# Shaping a minibinder for a BlaI/MecI/CopY family regulator

The target was a BlaI/MecI/CopY family transcriptional regulator from Arachnia, or possibly one domain of it.

Target sequence: MVSRGELEQQVMVLLWRAGEPLTVAEVQELLARDRDLAYTTVMTVLDRLAKKGLARRERRGRAWCYEPADPQSVVLAREMADLLRDVPAEVRDEALRLLVESLSSSSSVP

Starting binder, 65 residues: NKISKKEAEESRSKISKALAAYLNVLEQAMVANGMSKEDAQDTVSDMYHNAMDELDPILEALMAQ

Here is the predicted structure of the unmutated complex.
């Protein structure tokens, strides 16, 4: 199981959904729906994501902007691979087949 | 003495949080003294990243010893 902080995951979802780089202030504003966090707190979360390689930052004027380092699908695939790292191949392959079938079935709501 | 990757990450996190708490107070003081919110945010961001850029090589060196 790959562990992530809830706040870090919430921020990554915001970055993936944005479709464009976001400043610290923009992330702070988007988080404000659920959480009233200081600017400097949001800044540390984004810095930590960048240090981990989950986000990359660039300077625009005096402001830092952040965007995901990889598409969400790539990160999800990586996390699933880590979860399955020590699982025997036959168990892994059957689990993946069942997962795909489950996702197809859930989409057949009338 | 050598520190683990986990110890370095924990130290970085503690220092980052302490610095952010200090800079939050400083940001508010700058705005109260007439600086625009945007300029105060830019200033504390510069101070934060300059400090962390100095800290990170030190932590890397401690892991390598």

The target's site combined a helical face, bearing Tyr39, Thr40, Met43, Thr44, Asp47 and Lys51, with strands and a loop bearing Arg57, Arg59, Arg62 and Trp64. The binder met it with two helices. All structures and binding outcomes here are predictions, with no experimental measurements behind them.

Each variant made several changes to the parent sequence, meaning the best binder so far.

## Variant 1

On binder helix 2, Gln41 was changed to Lys, Asp46 to Glu and Glu60 to Leu. Gln41 had rested on target Tyr39, Asp46 had paired with Arg59 and Arg62, and Glu60 had grazed Lys51. The predicted grip loosened greatly. The binder docked differently, with none of these positions in steady contact, perhaps because the original anchoring was disturbed.

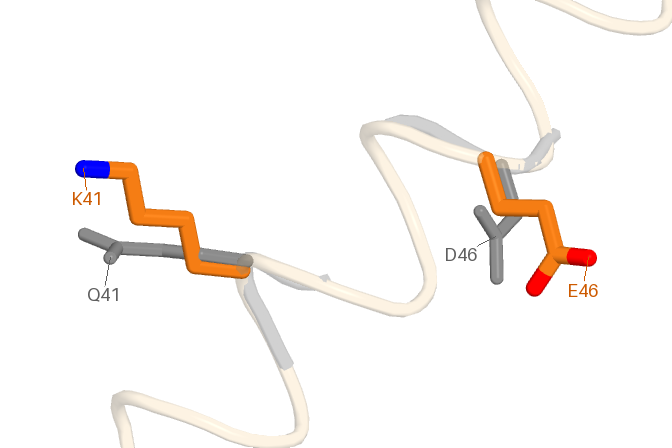
Gln41 to Lys and Asp46 to Glu, with the old binder overlaid on the variant's pose; old side chains are gray, new ones orange, and target residues, when drawn, blue. Only one of the repeated predictions is pictured each time, with dashes for its possible hydrogen bonds; the discussion ignores those that don't recur across predictions.

## Variant 2

The binder's Asp42 was changed to Glu, Val44 to Ile and Tyr48 to Phe. Asp42 had touched target Arg62 and Val44 had touched Tyr39, while Tyr48 lay across Met43, Thr44 and Asp47, hydrogen bonding to the last. In the model, the changes left a worse binder. Packing persisted, but Phe48 could not make the hydrogen bond, and Glu42 took over Asp46's salt bridge to target Arg62. New contacts elsewhere, with target Thr40, Trp64 and Tyr66, apparently did not compensate.

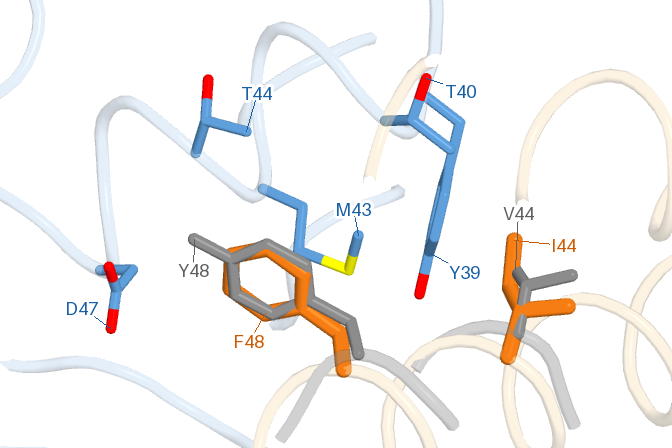
Tyr48 to Phe and Val44 to Ile beside target Tyr39, Met43 and Asp47.

## Variant 3

Ala20 was changed to Ser, Asp46 to Ile and Tyr48 to Phe. Ala20, on helix 1, had met target Thr40 through packing and a backbone hydrogen bond; Asp46 had bridged Arg59 and Arg62, and Tyr48 had bonded to Asp47. The changes greatly weakened predicted binding, and no reliable pose emerged. Isoleucine's inability to balance the arginines' charge may have contributed.

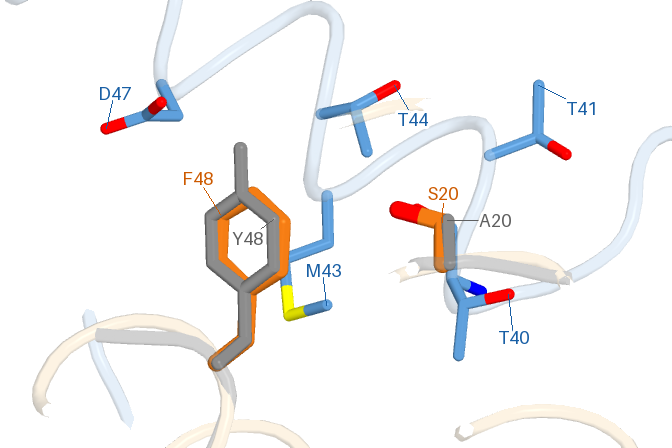
Tyr48 to Phe and Ala20 to Ser, overlaid on the parent pose near target Thr40, Met43 and Asp47.

## Variant 4

Glu10 was changed to Lys, Ala20 to Gly and Tyr48 to Phe. Glu10 had no steady partner, Ala20 had met target Thr40, and Tyr48 had covered Met43, Thr44 and Asp47. The binder showed a predicted gain in affinity and became the parent sequence.

Lys10 remained free, Gly20 kept the backbone bond, and Phe48 kept the ring's packing. Binder Asn24 now touched target Thr40, and binder Asp42 paired with Arg62. The tyrosine hydroxyl thus seemed dispensable, and glycine may have let helix 1 settle closer.

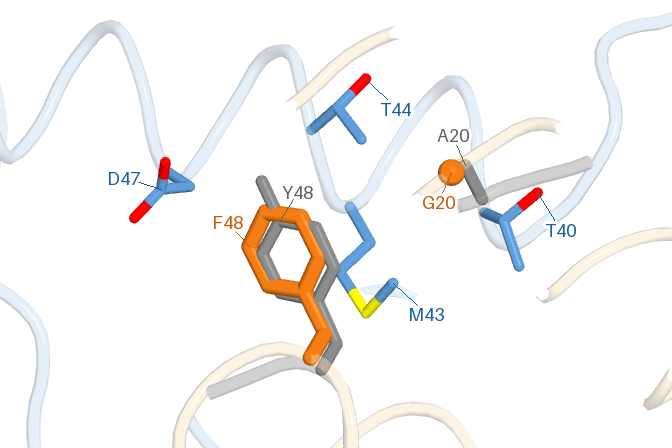
Tyr48 to Phe and Ala20 to Gly beside target Thr40, Met43, Thr44 and Asp47.

## Variant 5

On helix 1, Ser16 was changed to Gln and Glu27 to Arg. Ser16 had brushed target Thr44, and Glu27 had skirted Tyr39 and Thr40. Against the parent sequence, the computed result was far worse. Docking became uncertain, which such light contacts did not explain.

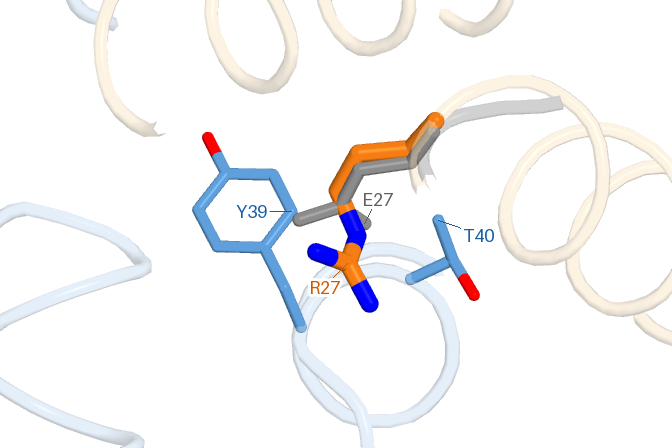
Glu27 to Arg, overlaid on the parent pose near target Tyr39 and Thr40.

## Variant 6

Arg12 was changed to Ala, Leu23 to Ile and Asp56 to Glu. On helix 1, Arg12 had paired with target Asp47, and Leu23 had grazed Thr40 and Met43; on helix 2, Asp56 had paired with Lys51. This binder was predicted to grip far worse. It had no dependable placement, possibly because alanine could not replace arginine's salt bridge.

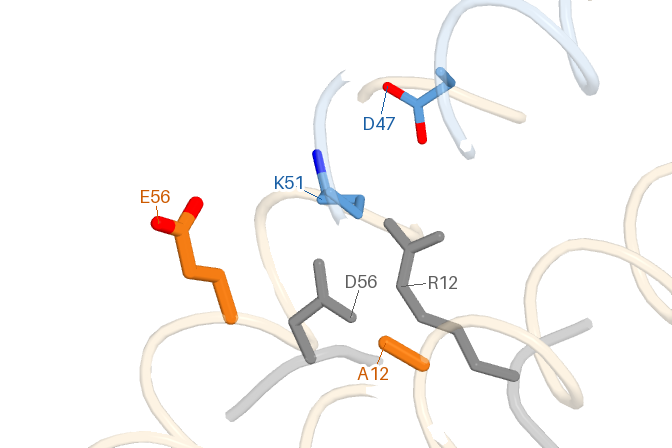
Arg12 to Ala and Asp56 to Glu with target Asp47 and Lys51.

## Variant 7

Ser16 was changed to Arg, Ala29 to Ser and Asp42 to Leu. Ser16 had scarcely reached target Thr44, Ala29 had no steady partner, and Asp42 had paired with Arg62. The modelled grip tightened, and all three changes entered the parent sequence.

Arg16 lay along target Thr44 and Arg48 and formed a salt bridge with Asp47. Leu42 nestled against target Arg62 and Ala63, while Ser29 stayed free. These gains plausibly outweighed the like charge of Arg48 and the loss of Asp42's salt bridge and Gly20's backbone bond.

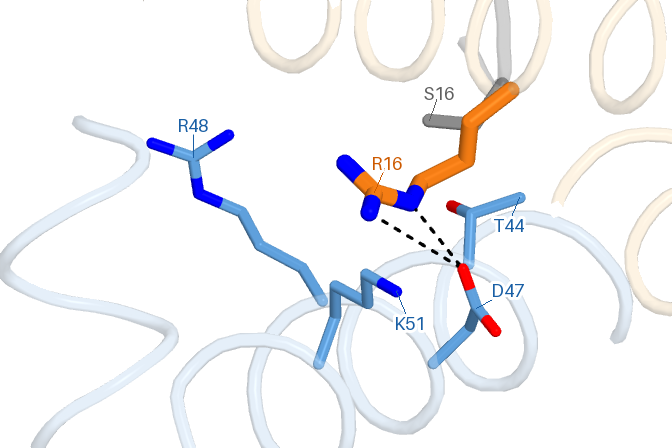
Ser16 to Arg among target Thr44, Asp47, Arg48 and Lys51.

## Variant 8

Asn24 was changed to Thr, Val44 to Leu and Asp53 to Glu. Asn24 had touched target Thr40, Val44 had touched Tyr39, and Asp53, on helix 2, had paired with Arg57. The changes sharply weakened computed binding and left the pose unresolved. Each preserved the side chain's general chemistry, suggesting that shape and reach mattered.

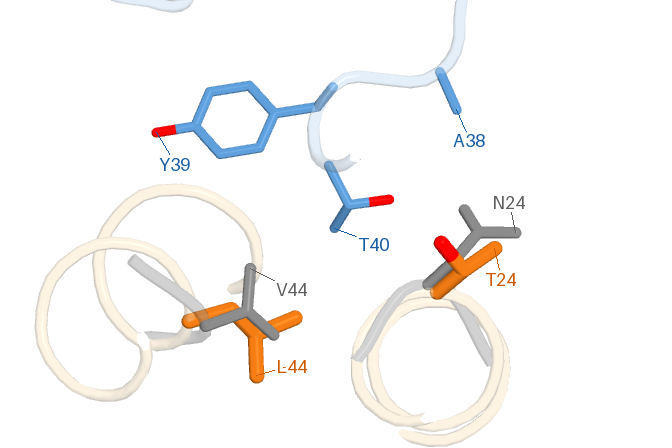
Val44 to Leu and Asn24 to Thr, overlaid on the parent pose near target Ala38, Tyr39 and Thr40.

## Variant 9

Arg16 was changed to Tyr, Val44 to Leu and His49 to Tyr. Arg16 had paired with target Asp47, Val44 had met Tyr39, and His49 had touched Met43, Arg57 and Trp64 while bonding to Tyr66. The binder showed a large predicted loss in affinity.

Tyr16 hydrogen bonded to target Asp47, and Leu44 and Tyr49 packed more widely. However, the salt bridges from binder Arg12, Arg16 and Asp53 disappeared. Extra packing seemed a poor substitute for charge pairing.

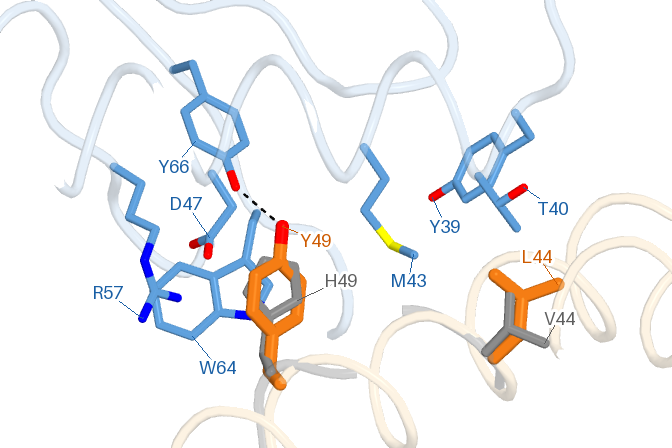
His49 to Tyr and Val44 to Leu beside target Tyr39, Met43, Arg57, Trp64 and Tyr66.

## Variant 10

Leu42 was changed to Asp, Phe48 to Lys and Asp53 to Trp. Leu42 had touched target Arg62 and Ala63, Phe48 had covered the Met43 patch, and Asp53 had paired with Arg57. The prediction fell far below the parent sequence, with no credible pose. Putting a charge in the ring's place and removing a salt bridge were both plausible costs.

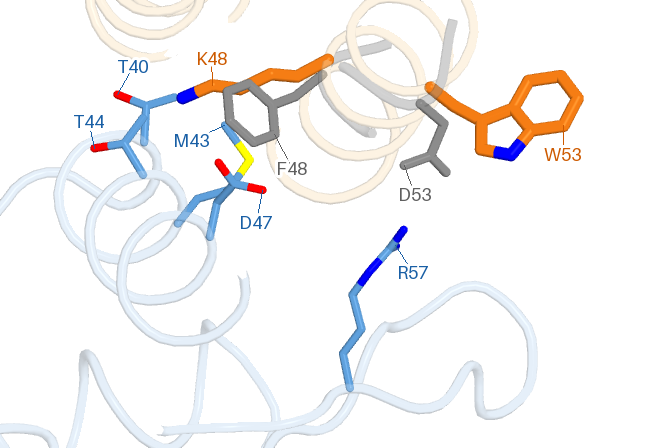
Phe48 to Lys and Asp53 to Trp, overlaid on the parent pose near target Met43, Asp47 and Arg57.

## Variant 11

Leu23 was changed to Ile, Gln41 to Asn and Asp56 to Asn. Leu23 had grazed target Thr40 and Met43, Gln41 had rested on Tyr39, and Asp56 had paired with Lys51. This binder was expected to grip far worse and could not be placed reliably. Shorter reach at position 41 or lost charge at 56 may have contributed.

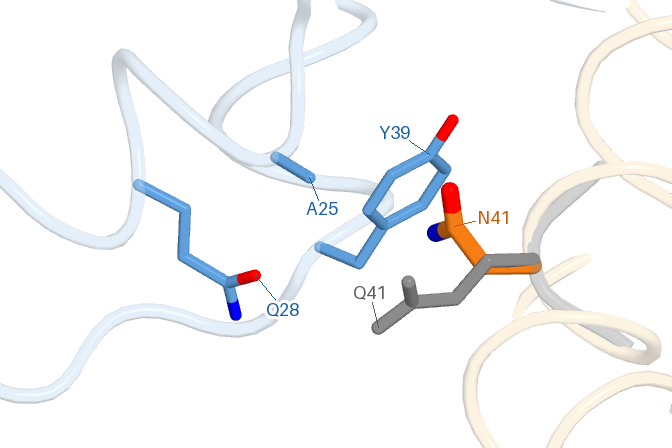
Gln41 to Asn, overlaid on the parent pose near target Ala25, Gln28 and Tyr39.

## Variant 12

Val44 was changed to Met, His49 to Lys and Asp56 to Trp. Their target partners had been Tyr39, the Trp64 region and Lys51, respectively. The predicted grip loosened greatly, and docking was uncertain. Lys49 may have repelled target Arg57, while tryptophan could not keep the salt bridge to Lys51.

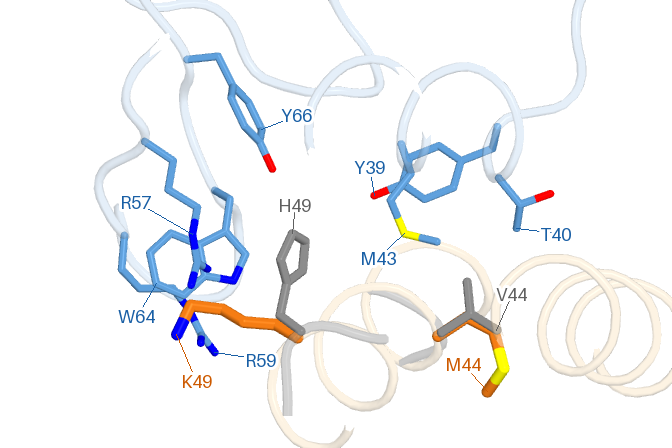
His49 to Lys and Val44 to Met, overlaid on the parent pose near target Tyr39, Arg57 and Trp64.

## Variant 13

Leu23 was changed to Lys, Phe48 to Gly and Asp53 to Val. Leu23 had bordered the target's Met43 patch, Phe48 had covered it, and Asp53 had paired with Arg57. In the model, the changes left a far worse binder. It shifted to another pose, with Gly48 just brushing target Ser102 and the other two positions disengaged. Losing both ring and acid probably undermined the original fit.

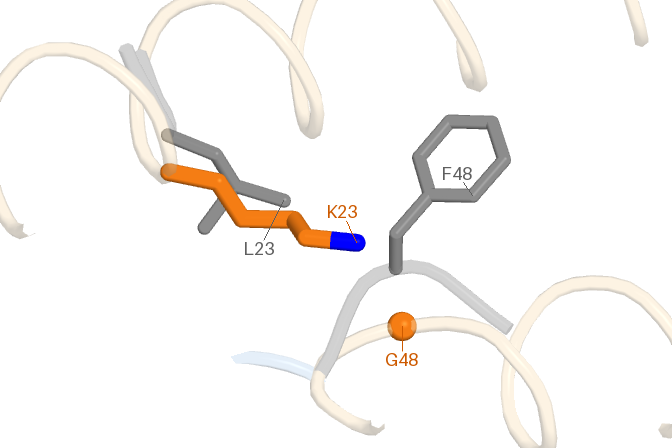
Phe48 to Gly and Leu23 to Lys, with the old binder overlaid on the variant's pose.

## Variant 14

Glu27 was changed to Asp, Asp46 to Ser and Asp53 to Tyr. Glu27 had skirted target Tyr39 and Thr40, while the aspartates had engaged Arg57, Arg59 and Arg62. The changes severely weakened predicted binding. No trustworthy pose remained, probably because those arginines lost their acidic partners.

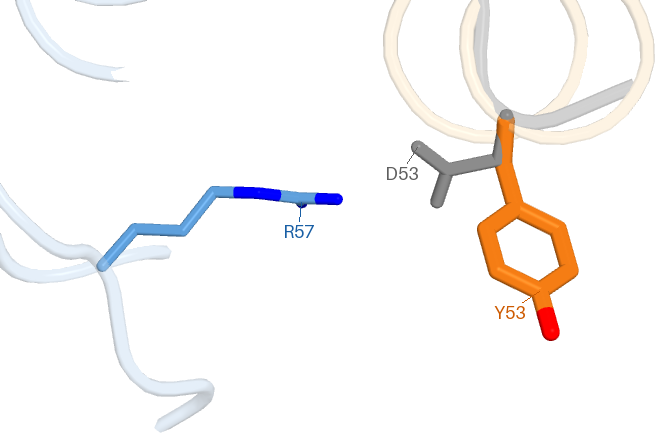
Asp53 to Tyr, overlaid on the parent pose near target Arg57.

## Variant 15

Asn24 was changed to His, Leu42 to Asp and Asn50 to Lys. Asn24 had touched target Thr40, Leu42 had met Arg62 and Ala63, and Asn50 had no steady partner. The binder showed a large computed loss in affinity and no clear placement. Crowding at position 24 or loss of leucine's packing could have been responsible.

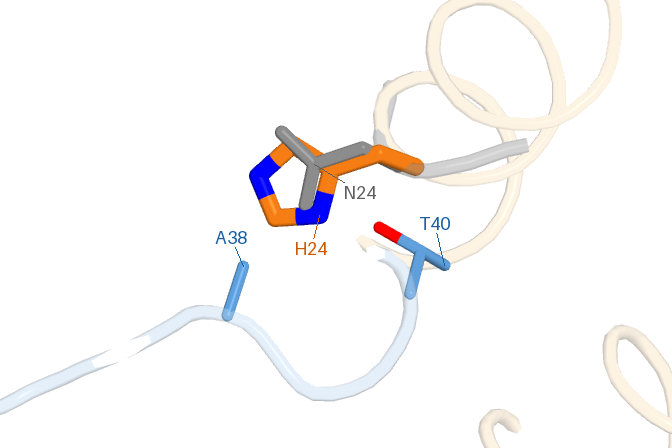
Asn24 to His, overlaid on the parent pose near target Ala38 and Thr40.

## Variant 16

Arg16 was changed to Glu, Glu27 to Asp and Gln41 to Met. Arg16 had paired with target Asp47, Glu27 had grazed Tyr39 and Thr40, and Gln41 had rested on Tyr39. Against the parent sequence, the prediction was far worse. Met41 and, faintly, Asp27 still met target Tyr39. Glu16 paired with target Arg48 but sat near Asp47, suggesting an unfavorable exchange of charge partners.

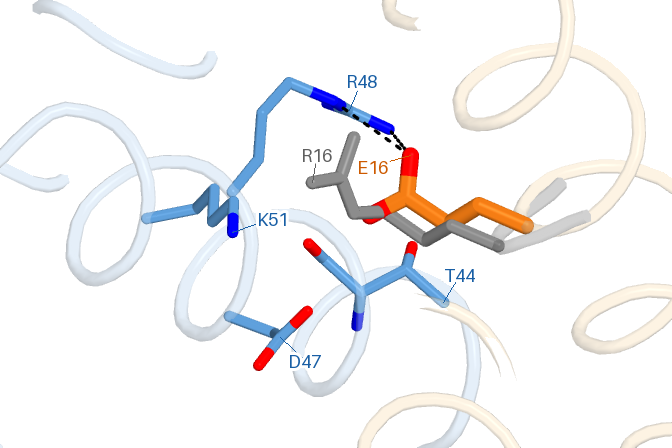
Arg16 to Glu among target Thr44, Asp47, Arg48 and Lys51.

## Variant 17

On helix 1, Glu7 was changed to Gln and Lys17 to Gly. Glu7 had no steady partner, and Lys17 had grazed target Arg4. This binder was predicted to grip better, and both changes were kept. Neither new residue made steady contact. Relief of repulsion from Arg4 was possible, but the contacts did not establish a cause.

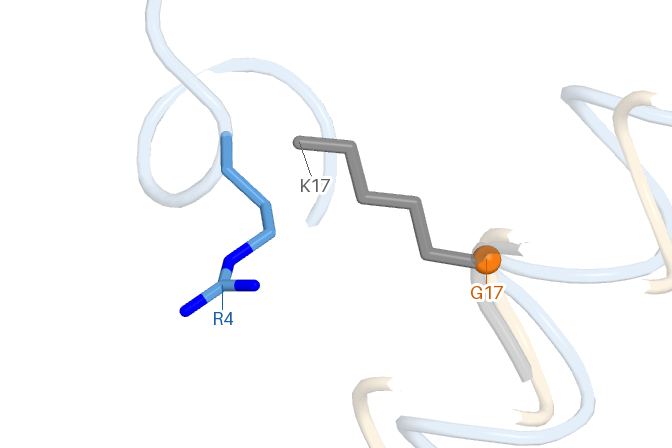
Lys17 to Gly near target Arg4.

## What the predictions favored

Variant 17 was the best design, with far better predicted binding than the start. It carried the new residues Gln7, Lys10, Arg16, Gly17, Gly20, Ser29, Leu42 and Phe48.

Final binder: NKISKKQAEKSRSKIRGALGAYLNVLEQSMVANGMSKEDAQLTVSDMFHNAMDELDPILEALMAQ

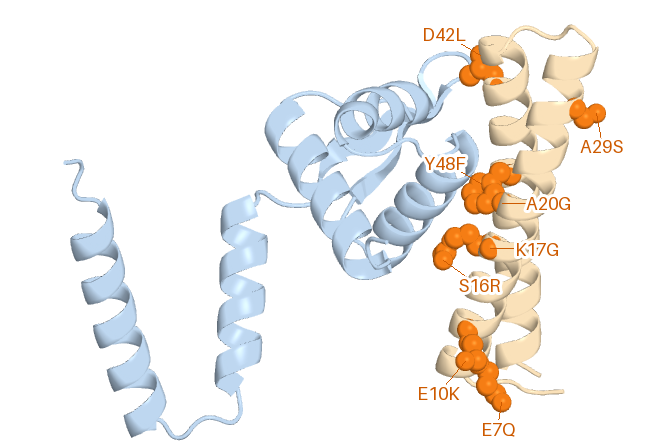
The final complex, with the target pale blue, the binder pale orange and side chains that differ from the start as orange spheres.

No change was tested alone, so preferences at single positions remain inferences. The predictions favored matched charges: binder Arg12 and Arg16 facing target Asp47, and binder Asp46, Asp53 and Asp56 facing the target's arginines and Lys51. They also favored an aromatic ring at binder position 48 over target Met43 and Thr44, and His49 beside Arg57, Trp64 and Tyr66. Binder Gln41 and Val44 against target Tyr39, Asn24 against Thr40, and nonpolar Leu42 against Arg62 and Ala63 completed the fit.

The changes to avoid, by these predictions, were removing either binder arginine, removing the ring at 48, enlarging Val44, and neutralizing or even lengthening the three aspartates.